The target is an oxidoreductase molybdopterin-binding domain-containing protein from Chlorobiaceae, possibly just one domain of it: MRVVENENTAIVCDSGQTKHRYRTFRGVLLKDFIDSAGVDMPNPRRRGEYYVLVRSTDDYNVIFAYNELYYGPAGEHTWVVFETDGEPLGENGPFLLLTAGDRVTGPRYVKCVNAVEVSKVAVPAP

The starting design is a 77-residue minibinder: QRARFSAEDGRGRLASFLAYVAELARRVEGGEISSEALEFALLFLLEKLREHRRGRAFSDSDYEADFRRAYEEARRQ

Co-folded model of the target and the binder:
């Protein structure tokens, strides 16, 4: 919904090395995108059983717990991005998923994003 | 078992939604995707989704012509 601009975001691998750094980027918060599209959640008491799946055309996919985005700090630090360093994304586009909240940011860095899905996990009856 | 965006099947529509945003941006710029067109297309179509949830009619065929007109008007300003 609201476009934001941010600075100095690093993609950090599990060894602690920075693999990539963006000086600036423009996008929208993932949770704002979801709020604008709407979520079908008939029983809100079950929100802890929902996850957000971010999919890409190169089949690299990640998830976020719904509560992680809505009740934790990740919701203020996860973006669907359409511009980096003042330029179109080119071969990484048209959308990119960035987060700044992870200690190691590379595993939830997603290029070529083509879908965002919200789903409830199947929980067996007691 | 799965939550969905939108009034029908949010997952299906949302998967097509981001692809459609990119396609609109590509068409209005003549093949290449500028970040300006992509931003405008994203915001334009998100507002159309919000209008749909408020009971307004939703038609994919109207979006390309309406988008092109709105985008060209915005660029003149």

The target site combines a helix (F33 to A37), neighboring strands and a loop bearing P94 and F95, with charged residues such as R26 and E83 alongside. The binder covers it with its opening loop and first two helices.

All structures and outcomes here are computed, not measured. Each mutant carries changes to the binder and is compared with the parent, the best design so far.

Problem: What do L14→A in the opening loop and S61→A in helix 3 do?

Solution: The mutant ranks higher and becomes the parent. L14 lay against target F33, A37 and V116, whereas alanine makes no lasting contact, and position 61 makes none either way. The contacts do not explain the gain.

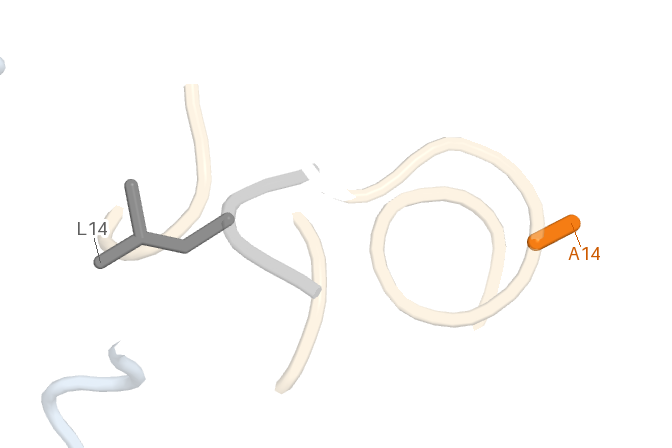
L14→A, with the old side chain gray and the new one orange; target residues, blue in these close-ups, are too distant to appear. Throughout, dashed lines are the polar contacts of just the one model drawn; a bond that most other predictions lack is treated as absent in the text.

Problem: How does Q1→L fare with L18→T in helix 1?

Solution: It ranks far lower, with no reliable binding pose. Q1 was free of the target, but L18 nestled among target F33, F95, N114 and A115. Threonine is probably too short and polar to replace it.

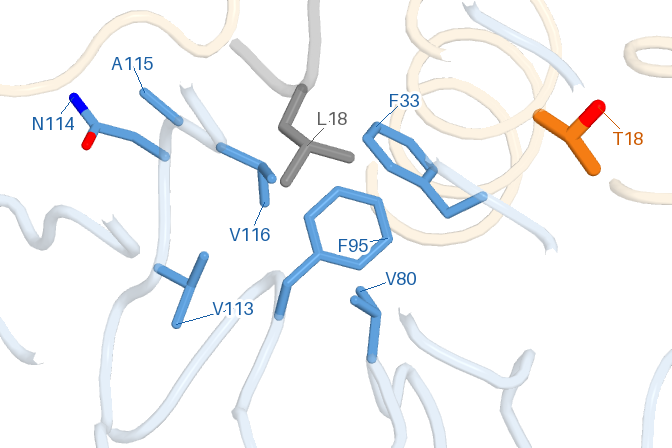
L18→T near target F33, F95, N114 and A115.

Problem: What about R4→K, L18→E and, in helix 2, E39→L?

Solution: The set is computed to be strongly unfavorable, and the pose becomes uncertain. R4 had no steady partner. Glutamate at 18 would put a charge beside the target's aromatic rings, while leucine at 39 cannot keep the salt bridge to target R26. Either could be costly.

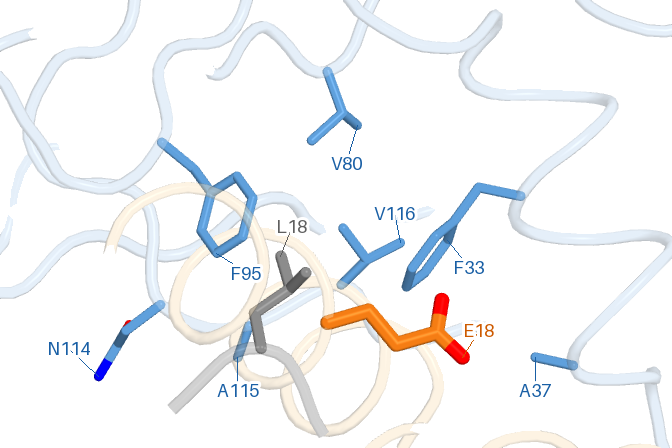
L18→E near target F33, F95, N114 and A115.

Problem: What happens with A3→M and, in helix 2, S35→K?

Solution: The mutant underperforms badly in silico and finds no dependable pose. A3 is off the interface in this parent, while S35 hydrogen-bonds to target E83 beside P88. Lysine complements the charge of E83 but may be too long for the spot.

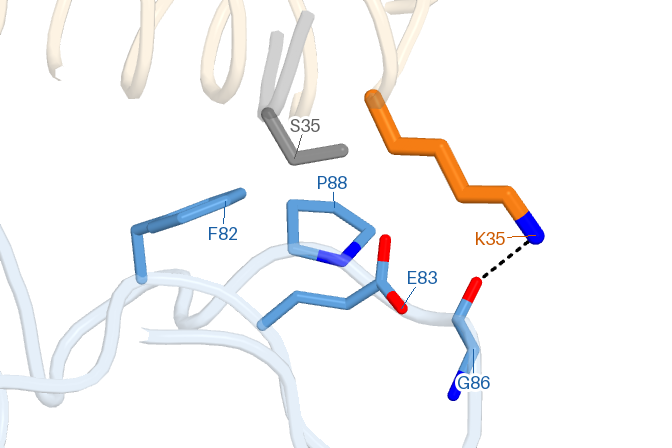
S35→K near target F82, E83 and P88.

Problem: How do two larger side chains, S16→L and L18→W, fare?

Solution: They are heavily disfavored by the calculation, which cannot place the binder with confidence. S16 only grazed target N114. Tryptophan keeps position 18 hydrophobic but may overfill the space between target F33 and F95.

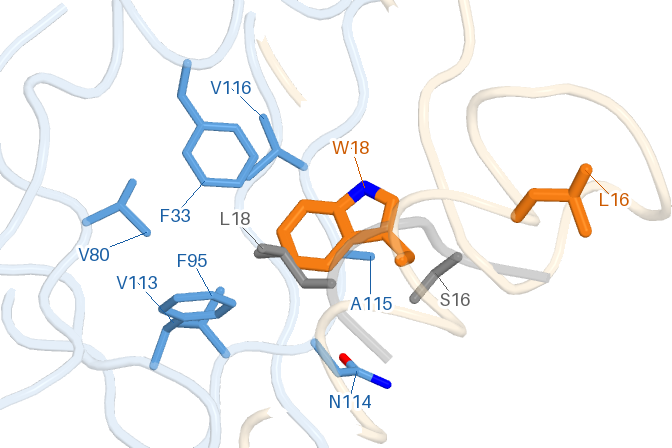
L18→W and S16→L near target F33, F95 and N114.

Problem: What comes of three aromatics, V21→Y, L38→W and L43→Y?

Solution: The mutant is far inferior by the score, with no trustworthy pose. V21 touched target F95, L38 met F82, P94 and F95, and L43 met V3. Large rings plausibly crowd these contacts, though no single change can be blamed.

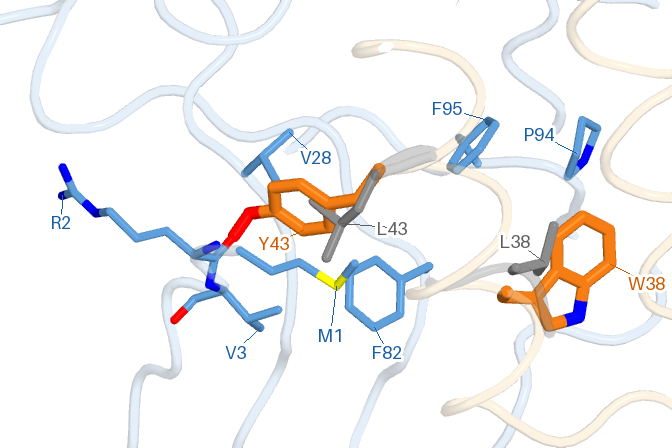
L38→W and L43→Y near target V3, F82, P94 and F95.

Problem: How does helix 2 respond to E39→W, L46→V and R53→K?

Solution: This mutant ranks lower, and its pose is unresolved. Tryptophan cannot pair with target R26 as E39 did. Valine has less reach than L46, which touched target M1, F33 and S36, and lysine may not reproduce the hydrogen bond from R53 to the target's D35 backbone.

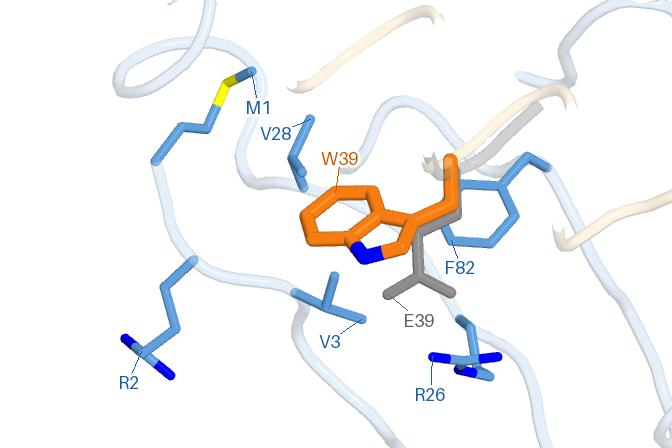
E39→W near target V3, R26 and F82.

Problem: What do Q1→K and, in helix 2, R50→L do?

Solution: The pair is computed to be very unfavorable and leaves no credible pose. Q1 had no steady contact and R50 only brushed target S36, so the contacts offer little explanation.

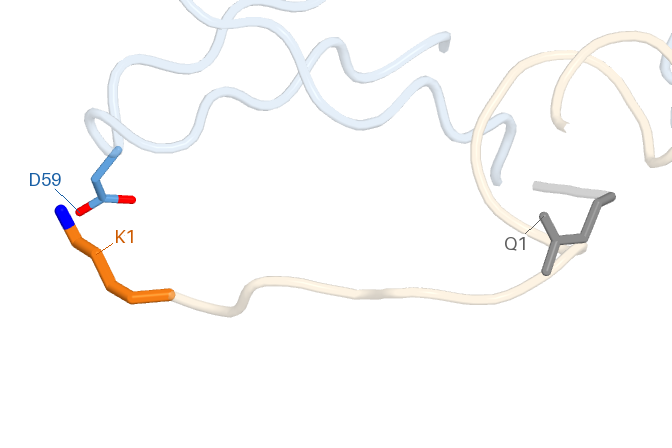
Q1→K near target D59.

Problem: And R2→T with S35→Q and L42→M?

Solution: The mutant ranks much lower, again without a reliable pose. R2 is unengaged in this parent. Glutamine may be too long to copy serine's bond to target E83, and flexible methionine may fit target V28, F33 and F82 less well than L42 did.

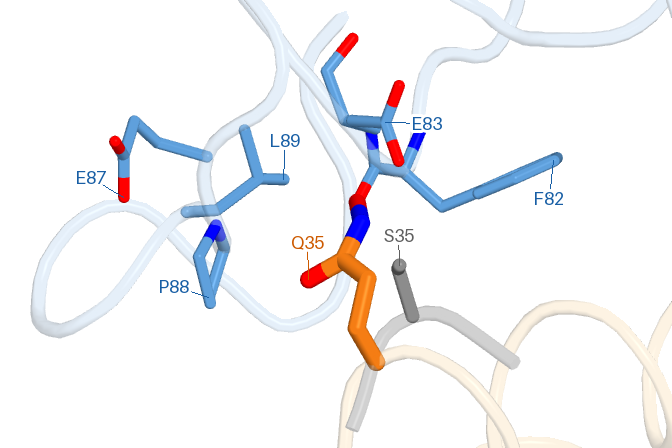
S35→Q near target F82, E83 and P88.

Problem: What follows from R2→P and, in helix 1, V21→T?

Solution: The mutant outperforms the parent in silico and replaces it. Position 2 stays off the target, and position 21 gives up its contact with target F95. Meanwhile, binder L18 gains target V113, L42 gains F95 and L45 gains F33, so the benefit may come from these leucines settling in.

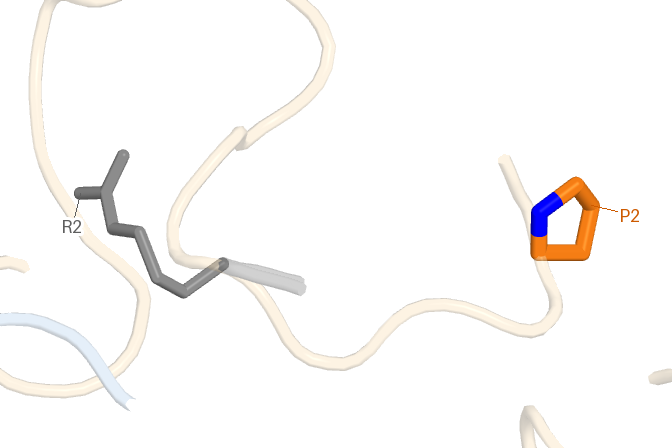
R2→P, with no target residue near enough to draw.

Problem: What does A19→G in helix 1 do alone?

Solution: It is favored by the calculation and carried forward. Alanine only skimmed target N114, whereas glycine forms a backbone-to-backbone hydrogen bond with it. Removing the methyl group probably lets the chains approach, outweighing the lost contact between binder L18 and target V113.

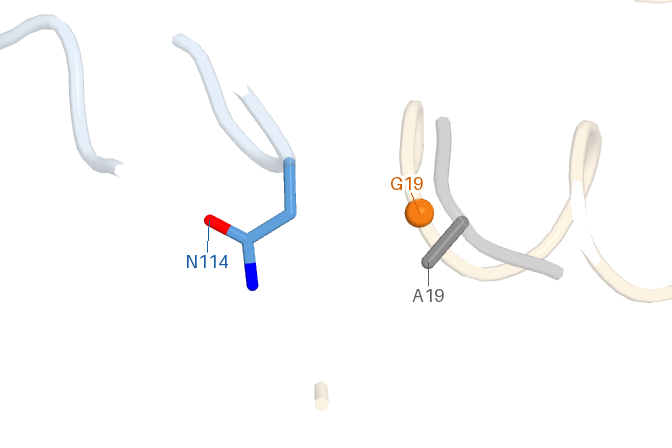
A19→G beside target N114.

Problem: What does S35→G do alone?

Solution: It ranks lower. Serine hydrogen-bonded to target E83 and rested against P88, while glycine makes only glancing contact with them and F82. Together with the lysine and glutamine mutants, this suggests that the position needs a short hydrogen-bond donor.

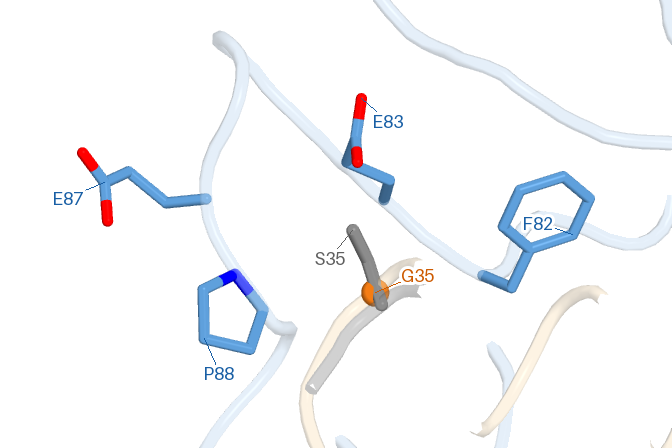
S35→G near target F82, E83 and P88.

Problem: How do the loop changes E8→V and G12→Q fare with L49→Q in helix 2?

Solution: The mutant ranks about level, and the parent stays. Position 8 remains unengaged, and position 12 loses its faint contacts. Glutamine at 49 keeps leucine's contacts with target F33, S36 and A37 and adds a hydrogen bond to S36. Binder R50 loses its own bond to S36, however, and L46 loses target V28, so the effects may cancel.

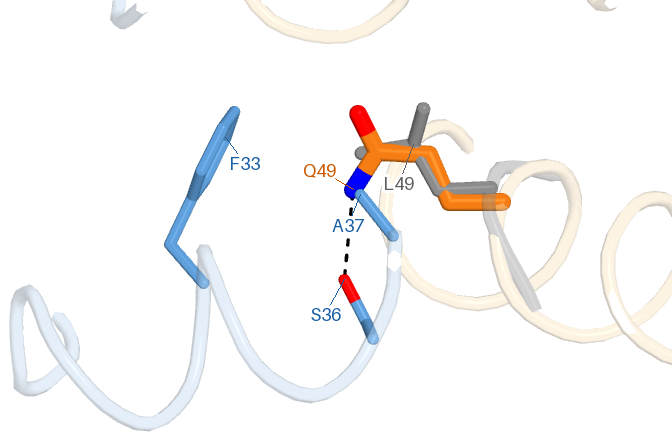
L49→Q against target F33, S36 and A37.

Problem: What about R13→F in the loop and L45→K in helix 2?

Solution: The pair is inferior by the score. The backbone hydrogen bond from position 13 to target V118 disappears, leaving phenylalanine in light contact only. Lysine at 45 abandons leucine's hydrophobic contact with target F33. Both losses may contribute.

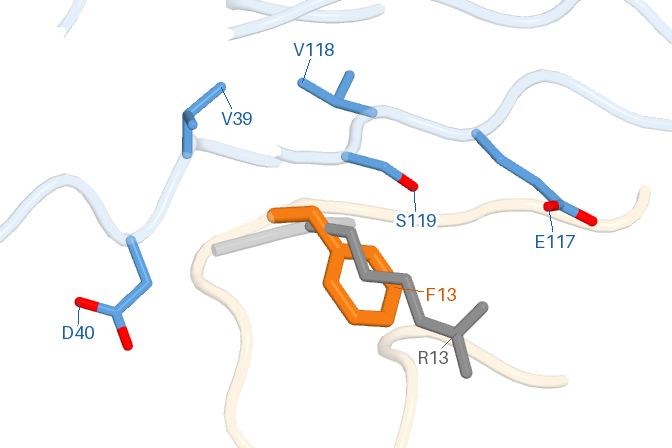
R13→F near target D40, V118 and S119.

Problem: What results from S16→D with A37→T and L38→A in helix 2?

Solution: The mutant is superior by the score and becomes the parent, in a shifted pose. Position 16 trades contact with target F33 and hydrogen bonds to the V116 backbone for a salt bridge with R55, despite the like charge of E117 nearby. Binder position 37 stays off the interface. Alanine at 38 keeps target F82 but releases P94 and F95, while binder I33 reaches P94 and L42 reaches V80. The new charge pair and the repacking could both help.

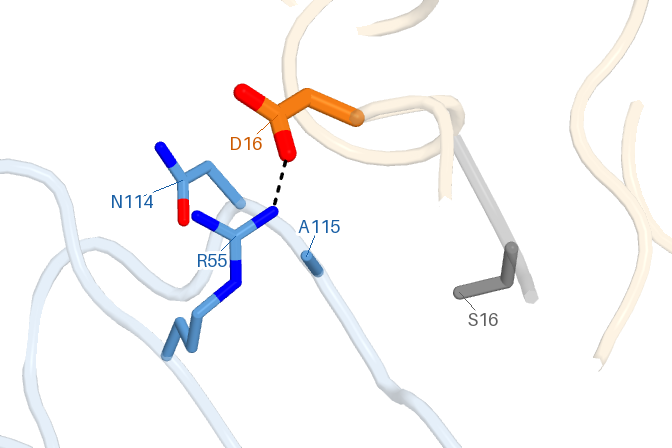
S16→D near target R55, N114 and A115.

Problem: How do the hydrophobic changes A14→V, A38→V and E39→L fare?

Solution: They underperform by a wide margin in silico. V14 gains target A37 and V116, and V38 gains P94 and F95. L39 keeps target F82 but loses V3 and the R26 salt bridge, which binder E36 takes over. Binder I33, L42 and L43 lose target P94, V80 and V3 respectively, so the added bulk may unseat helix 2.

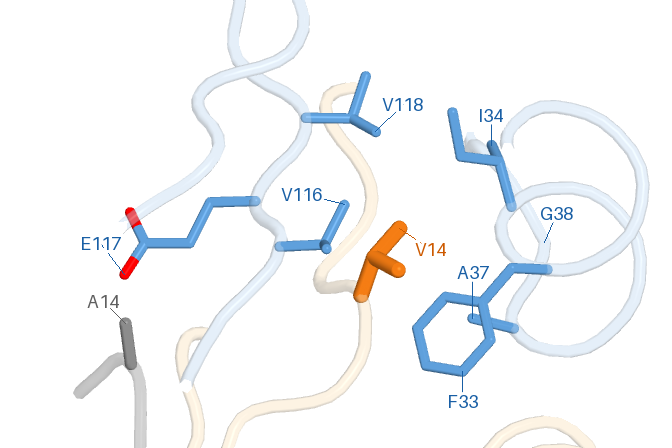
A14→V near target F33, A37 and V116.

Problem: What do the loop changes S6→F and I33→P do alongside R53→N?

Solution: The calculation finds little difference, so the parent is kept. Position 6 stays clear of the target, and proline touches target P94 as isoleucine did. N53 keeps target A37 but loses G38 and the hydrogen bond to the D35 backbone. Binder R13 regains its backbone bond with target V118, perhaps compensating.

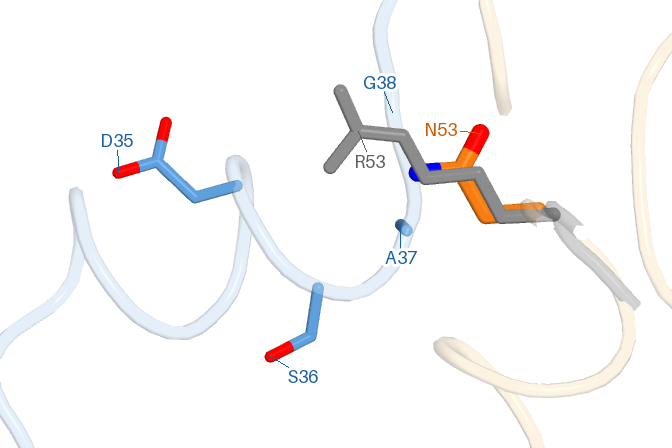
R53→N near target D35, S36, A37 and G38.

Problem: What if R53→N comes with D62→E in helix 3?

Solution: The mutant is strongly disfavored by the calculation, with no dependable pose. Losing arginine's bond to target D35 may matter, but the previous mutant tolerated that, and D62 had no steady target contact. The contacts leave the size of the drop unexplained.

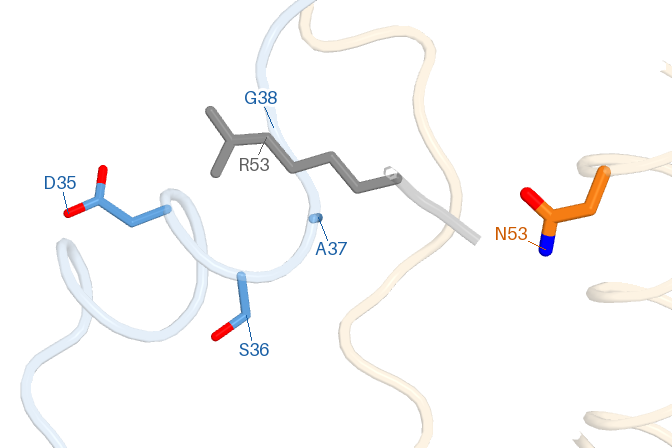
R53→N beside the target's D35 to G38 stretch.

The best design overall carries R2→P, L14→A, S16→D, A19→G, V21→T, A37→T, L38→A and S61→A. It ranks far higher than the start, and its predicted interface is confident: QPARFSAEDGRGRAADFLGYTAELARRVEGGEISSETAEFALLFLLEKLREHRRGRAFSDADYEADFRRAYEEARRQ

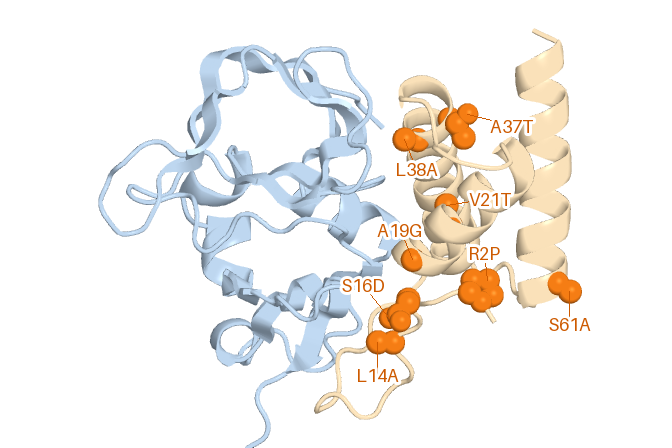
The final complex, with the target pale blue, the binder pale orange and side chains that differ from the start as orange spheres.

The predictions favor a hydrophobic core around target F33, F82 and F95. Binder leucines 18, 42, 45, 46 and 49 all meet target F33, as does F5 from the opening loop, although glutamine appears tolerable at 49.

Around that core, they favor well-placed polar partners: binder S35 for target E83, E39 for R26, D16 for R55, and R50 and R53 for S36 and the D35 backbone. Glycine at binder position 19 allows a backbone bond to target N114. The single changes at 19 and 35 give the clearest evidence, since the others come in combinations.

The predictions argue against replacing binder L18, S35 or E39, as every mutant that does so ranks lower. They also favor keeping binder positions 14 and 38 small and avoiding large aromatics at 18, 21, 38 and 43, because on this target extra bulk does not reliably improve predicted binding.